# Substitutions in a minibinder against an Actinomycetes PLP-dependent enzyme

The target is an aminotransferase class I/II-fold pyridoxal phosphate-dependent enzyme from Actinomycetes.

Target sequence: MNTSPVAQAVIGGKLIANDFSLVAANRRERELYAANLRAITDGLAARFPAGEISWTVPSGGFFVVVTVPFPVDDVLLEKSAHEYGVLWTPMSHFYDGDTPIHALRLSCSAVTPAQIEAALNRFAALITDQLP

Starting minibinder: SDPIDLMGLFDPDKSDEEIVEEVLEQVRIPPKSGKPMRLRAPLSNGEVLVLRVDENGNVTVVERR

The two are predicted to dock like this:
């Protein structure tokens, strides 16, 4: 286990951490997954053209943060997995506490383009079911 | 049909700094609270990297458990 018991990254440390995160080690992963990221964002725009939901792509990431007009919790994740066949991460998993957050995270790093298309169809069906 | 997995749990073989960078990109989208808080990065091996954000926004790795 490569564990640091305490390590420090200040607010400006995003820039230091980006410089420190060893650009060479990440370059091939970033190139490999960039097409998947584009497929997810294009596919969201195609399925939600009226702005029913919104999303952002953090710089340097291979994931999309989606904001929705309803709470996102483990109950919704379970429904998504069992009834719609798609798994994603509630943003609340990043925080301590039980307050629901109206956001979730879609990762594109572990899937093929065909899986992305199917996942977005399943995701859109779930979201449409949840919209008021 | 079988669930398609878009969870993208964090890679336990990446450095703590690299994982912190990825988490901070996600946290930067929500507004900062200005209060101390803990953040979690669940790893694909079942471990969790625990971070602390102090009231000044400084981030430290507390543990990997």
């Amino acid at each position: 286990m490569n564990t640091s018991p305490v390590a420090q990254a200040v607010i400006g440390g995003k820039l230091i951490a980006n410089d420190f995160s060893l650009v060479a080690a990440n370059r091939r992963e970033r190139e490999l997954y960039a097409a998947n990221l584009r497929a997810i964002t294009d596919g969201l725009a195609a399925r939600f053209p009226a702005g029913e939901i919104s999303w952002t792509v953090p710089s340097g990431g291979f994931f999309v943060v989606v904001t929705v007009p309803f709470p996102v919790d483990d109950v919704l994740l379970e429904k998504s997995a069992h009834e719609y066949g798609v798994l994603w991460t509630p943003m609340s998993h990043f925080y301590d506490g039980d307050t629901p957050i109206h956001a979730l995270r879609l990762s594109c790093s572990a899937v093929t383009p065909a899986q992305i298309e199917a996942a977005l169809n399943r995701f859109a069906a779930l979201i449409t079911d949840q919209l008021p | 049909s079988d669930p398609i997995d878009l969870m993208g749990l964090f890679d336990p073989d990446k450095s703590d700094e690299e994982i912190v960078e990825e988490v901070l990109e996600q946290v930067r989208i929500p507004p900062k609270s200005g209060k101390p808080m803990r953040l979690r990065a669940p790893l694909s091996n079942g471990e969790v990297l625990v971070l602390r954000v102090d009231e000044n926004g400084n981030v430290t790795v507390v543990e990997r458990r």

Every structure and outcome here comes from prediction, and none has been measured.

## Round 1

Q26D with V59N makes the binder less likely to bind, by the model. Binder Q26, in the helix, lies against target F63 and F94 and hydrogen-bonds to R105, while V59 has no steady contact. Aspartate may be too short and too charged for that aromatic patch, but the variant cannot be placed confidently, and either substitution could be responsible.

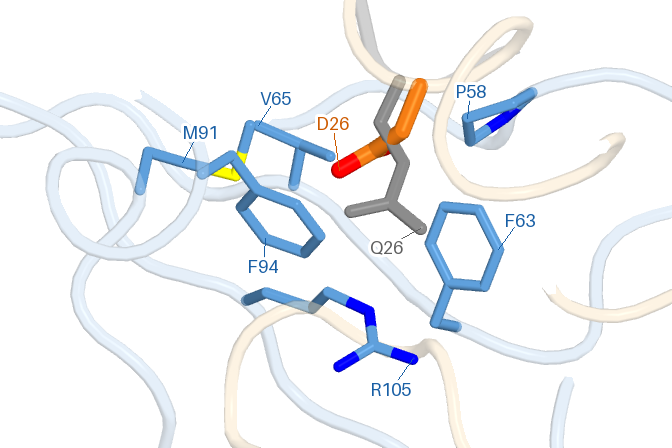
Q26D on the earlier pose near target F63, F94 and R105, with the old side chain gray, the new one orange and target residues blue. Each close-up shows one of several predicted models, with close polar atoms joined by dashes; the discussion ignores those that don't recur across predictions.

## Round 2

R40K leaves predicted affinity about the same. In the binder's first strand, lysine keeps the salt bridge to target D96 and the backbone pairing with F94. The pose shifts, and arginine's packing on F94 and hydrogen bonds to the H93 and Y95 backbone disappear, so these seem dispensable. The starting design remains the incumbent.

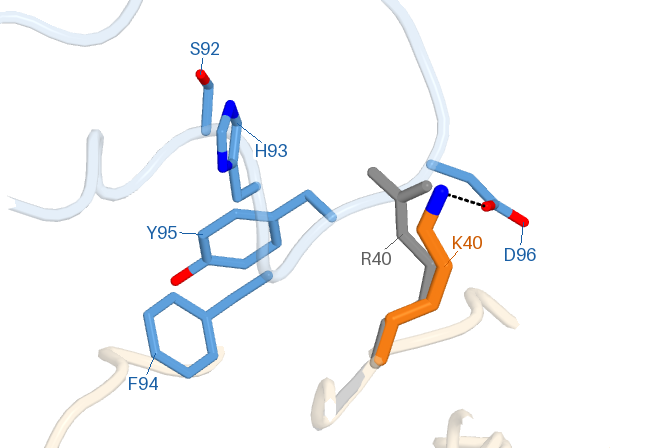
R40K beside target H93, F94, Y95 and D96.

## Round 3

For R28E with T60F, the predicted effect is neutral. Binder position 28 makes no steady contact with either side chain. The new F60 rests on target V10, and contacts appear with target I11, L22 and A81, yet the added touches bring no evident benefit. Neither substitution is kept.

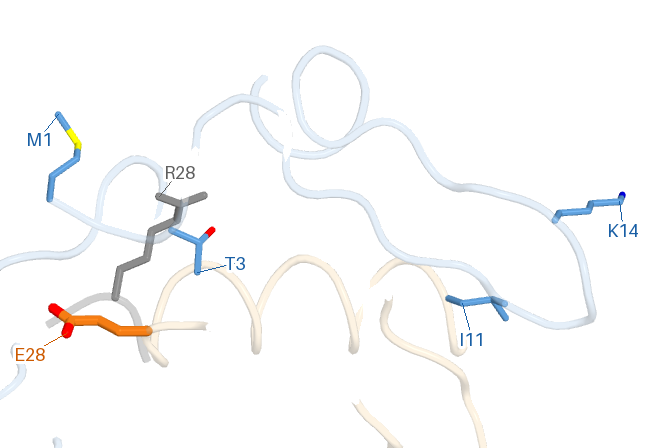
R28E near target M1, T3, I11 and K14.

## Round 4

P3D with E17L is expected to reduce affinity sharply. Binder P3, in the N-terminal loop, sits on target G85 and L87, whereas E17 has no steady partner. Trading a rigid, nonpolar ring for a charge could unsettle the loop, though no reliable pose emerges and the pair is not separated.

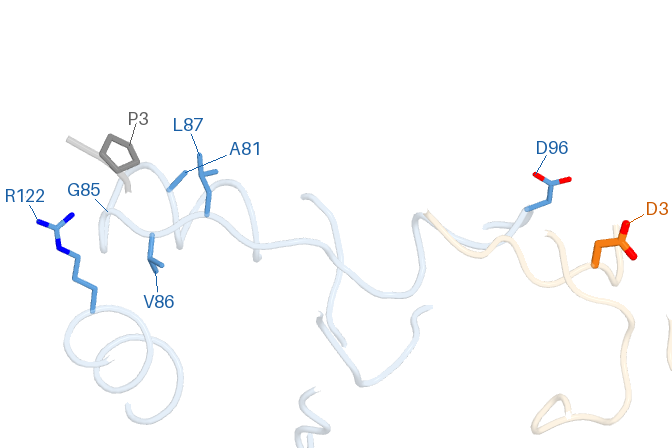
P3D on the earlier pose, near target G85, V86 and L87.

## Round 5

M7D has a positive predicted effect. This binder loop position stops packing on target L87 but keeps its contact with W88 and its backbone hydrogen bonds to T89 and R105. The pose shifts: binder G8 and F10 lose contacts, while helix residues E22, V23 and Q26 gain them with target F63, F94 and M91, respectively. The smaller side chain may let the helix settle closer. This variant becomes the incumbent.

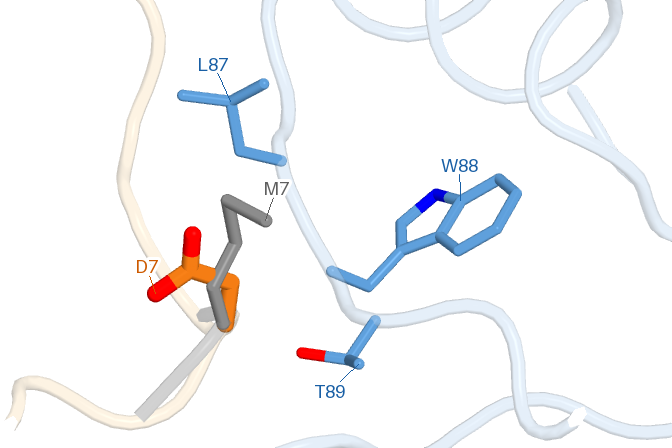
M7D beside target L87, W88 and T89.

## Round 6

The model finds E22M with L39F less likely to bind. In the incumbent, binder E22 leans on target F63, and strand residue L39 on Y95. Both replacements are hydrophobic, which might seem to suit aromatic partners, but phenylalanine may crowd a space that leucine fills. Without a dependable pose, the cause stays open.

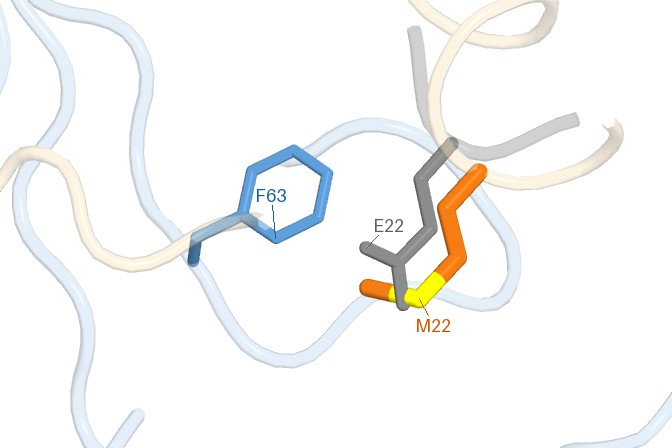
E22M on the earlier pose, next to target F63.

## Round 7

P30L is expected to enhance affinity greatly. The proline, just past the binder's helix, makes no steady contact, but leucine reaches target M91, Y95 and A103. Burying a branched hydrocarbon in this hydrophobic pocket probably outweighs the loss of binder M37's contact with Y95. L30 is carried forward.

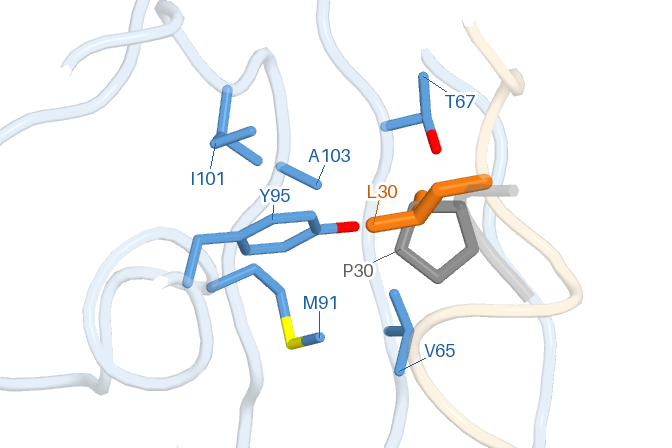
P30L among target V65, M91, Y95 and A103.

## Round 8

With D2W and R38Y, the predicted effect is strongly negative. Binder D2 hydrogen-bonds through its backbone to target R122, and R38 forms both a backbone pairing and a salt bridge with target D96. Aromatic rings remove charges that complement these partners, a plausible cost, but the uncertain pose cannot show which change matters.

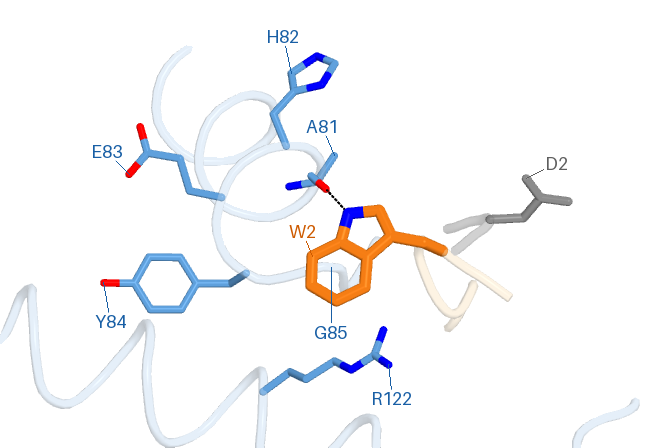
D2W near target Y84, G85 and R122.

## Round 9

L9N with E25R leaves the binder much less likely to bind, by the model. Binder L9 only grazes target S109, and E25 just brushes P58 and S59. The variant has no trustworthy pose, and such light contacts do not explain so large a drop.

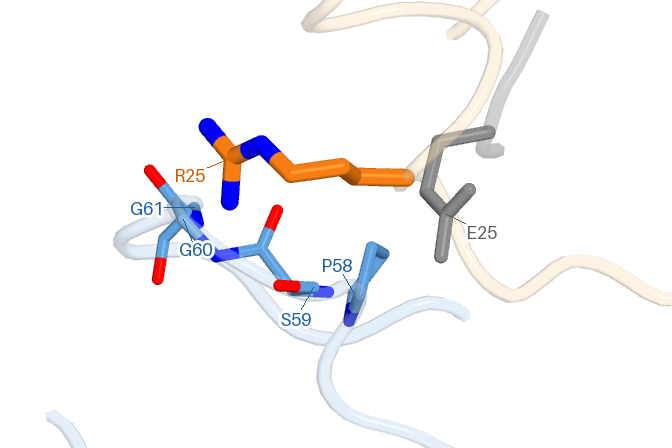
E25R on the earlier pose, near target P58, S59 and G60.

## Round 10

F10I together with the reversal L30P is expected to reduce affinity substantially. Binder position 10 has no steady contact before or after, while proline gives up the pocket at target M91, Y95 and A103. As the pose shifts, binder I29 also leaves target T56 and V65, and D5 leaves L87. Given round 7, losing leucine is the likelier cause.

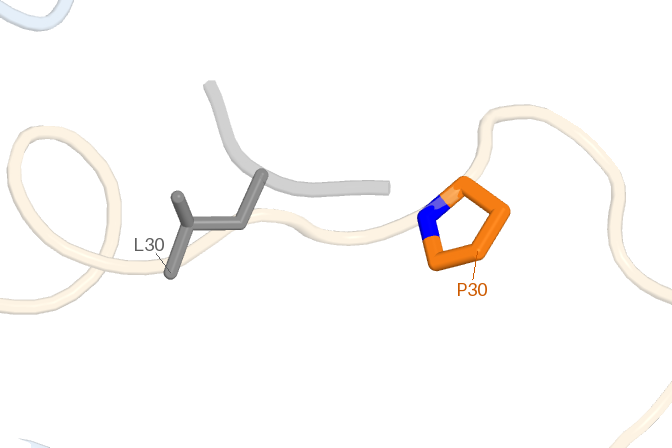
L30P, with the old binder laid onto the new pose and no target residue close enough to draw.

## Round 11

The predicted effect of R40K with V50I is positive. Binder K40 keeps the backbone pairing with target F94 and lies along F94, Y95 and D96, without arginine's salt bridge or additional hydrogen bonds. In the second strand, the larger I50 packs on D96, which valine hardly reaches. Binder E22 also gains a salt bridge to target R105. R40K alone was neutral earlier, which hints at I50, but the incumbent has changed since then. Both are kept.

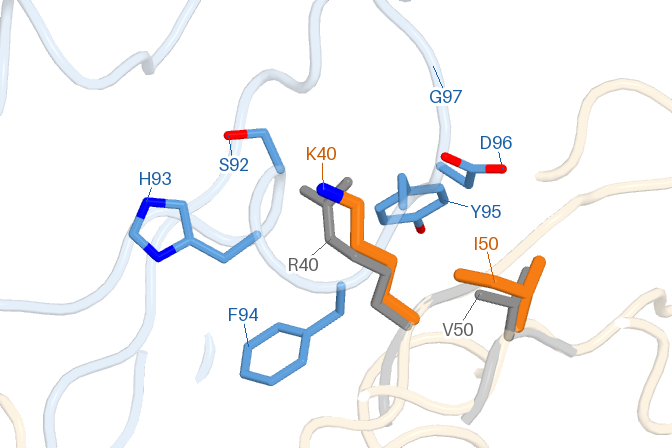
R40K and V50I near target F94, Y95 and D96.

## Round 12

F10K with Q26L is far less likely to bind, according to the model. Binder position 10 still has no steady partner. L26 fits against target F63, M91 and F94 but cannot make glutamine's hydrogen bond to R105. The pose moves, breaking the contacts of binder V27, L30 and I50 with target Y95, A103 and D96, respectively. The lost amide may matter, though F10K could also disturb the binder's fold.

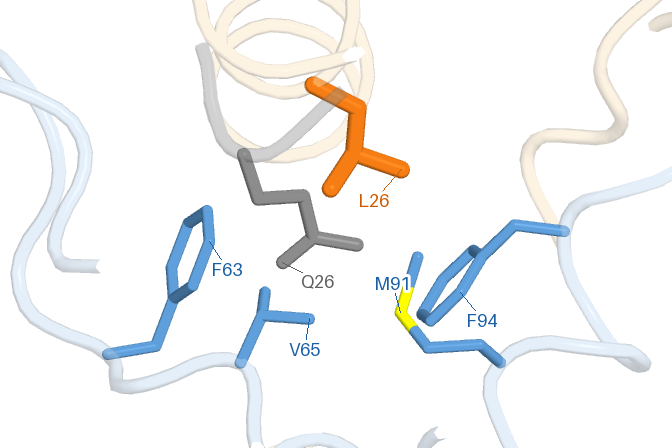
Q26L near target F63, M91 and F94, with the old binder laid onto the new pose.

## Round 13

E17K with I29Q is expected to enhance affinity. Binder position 17 stays off the interface. At the end of the helix, Q29 preserves isoleucine's packing on target T56, P58 and V65 and adds a hydrogen bond to T56, while binder E25 gains one to the target S59 backbone. Glutamine plausibly suits this partly polar site, although K17 may contribute. Both join the incumbent.

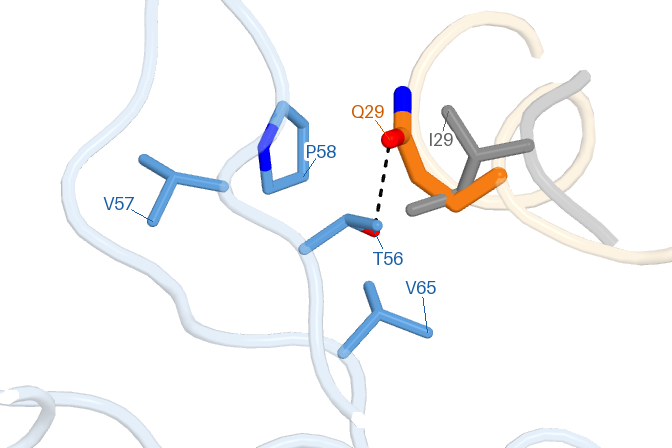
I29Q beside target T56, P58 and V65.

## Round 14

K40E has a large negative predicted effect. Binder K40 runs along target F94, Y95 and D96, so glutamate would put like charges side by side. No confident placement is found, but repulsion from D96 fits the tolerance of both arginine and lysine here.

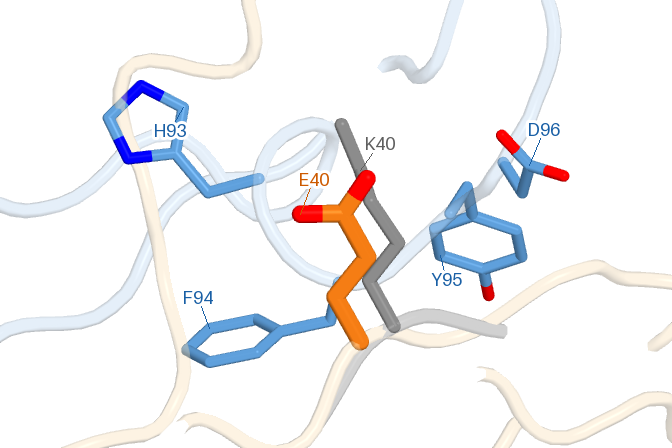
K40E on the earlier pose, beside target F94, Y95 and D96.

## Round 15

By the model, L30S makes binding much less likely. Binder L30 fills the space between target V65, M91, Y95 and A103, which small, polar serine only skims. Binder L9 and P42 lose packing too. As with proline, the pocket appears to be left unfilled.

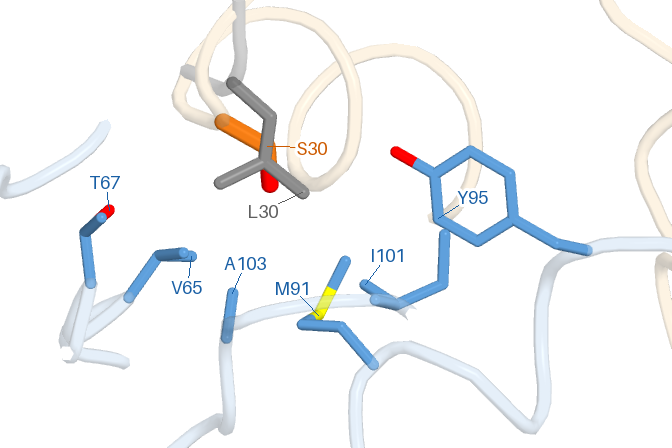
L30S among target V65, M91, Y95 and A103.

## Round 16

D7Y with Q29W is expected to reduce affinity. Binder Y7 trades aspartate's hydrogen bond to target T89 for packing there and a backbone pairing with L87. W29 touches T56 but loses the hydrogen bond, along with P58 and V65. Both sites may prefer smaller polar groups, though their effects are not separated.

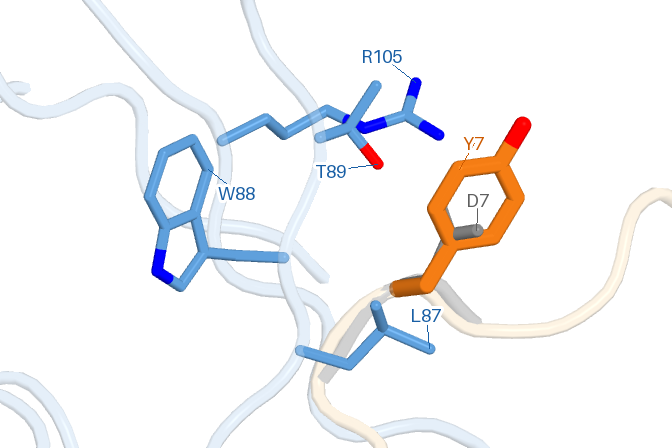
D7Y near target L87, W88, T89 and R105.

## Round 17

For I50H, the predicted effect is severely negative. Binder I50 rests against target D96. Histidine is more polar and lacks the beta branching that favors strands, so it may disrupt the binder's sheet, but there is no reliable pose to confirm this.

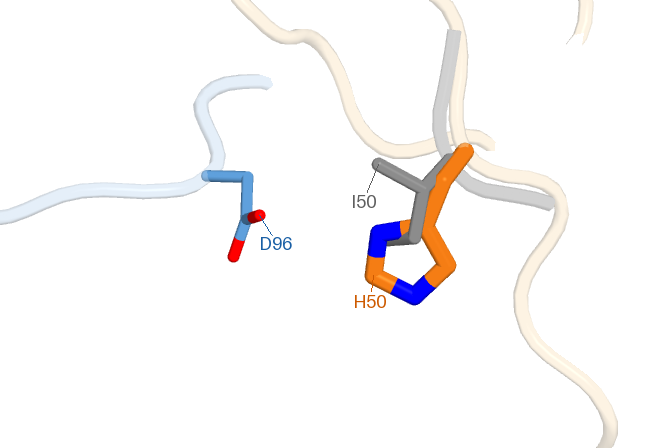
I50H on the earlier pose, next to target D96.

## Round 18

R38K makes little difference to predicted affinity. Binder K38 retains the backbone pairing with target D96 and packs against it instead of forming a salt bridge. That bridge seems optional, at least while a positive charge remains nearby. The incumbent keeps R38.

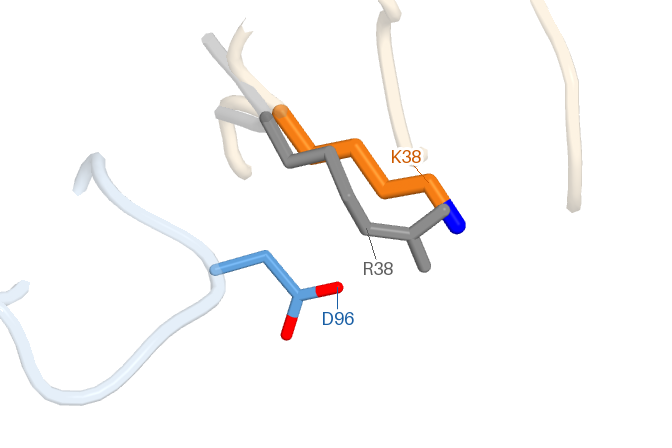
R38K beside target D96.

## Round 19

L6Y with V27I is expected to reduce affinity considerably. Binder L6 nestles among target V86, L106, V111 and A119 while its backbone pairs with L87 and S107, and helix residue V27 touches Y95. Tyrosine may overfill the L6 pocket, but the pose is uncertain and V27I could share the blame.

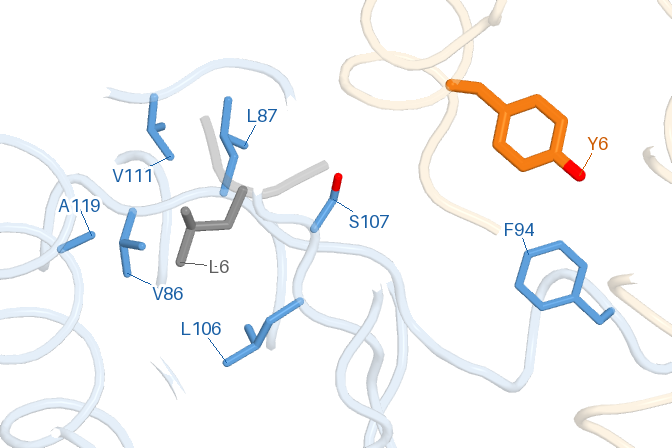
L6Y on the earlier pose, among target V86, L106, V111 and A119.

## What this target wants from a binder

The best design is the incumbent from round 13, carrying M7D, E17K, I29Q, P30L, R40K and V50I. Its interface is confidently modelled, and it is predicted to be far more likely to bind than the start.

Final minibinder: SDPIDLDGLFDPDKSDKEIVEEVLEQVRQLPKSGKPMRLKAPLSNGEVLILRVDENGNVTVVERR

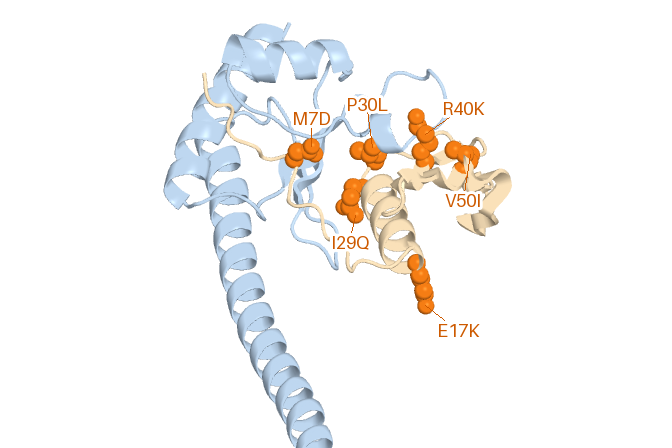
The final complex, with the target pale blue, the binder pale orange and side chains that differ from the start as orange spheres.

The predictions favor three areas of contact. In the binder's N-terminal loop, I4 and L6 pair through their backbones with the target around L87 and supply aliphatic packing, while position 7 does better with a small aspartate beside target T89 than with methionine.

Along the helix, the model favors glutamines at 26 and 29, which both pack and hydrogen-bond, to target R105 and T56 respectively, although the evidence comes from paired substitutions. The clearest preference lies just beyond: leucine at 30, filling the target pocket of V65, M91, Y95 and A103.

In the sheet, binder positions 38 and 40 pair with the backbone of target D96 and F94. Arginine or lysine serves at either, supported by an aliphatic residue at 50.

The predictions argue against proline or serine at 30, a negative charge at 40 and histidine at 50. Less certainly, they disfavor bulky aromatics at 2, 6, 7, 29, 38 and 39, each tried only alongside another change.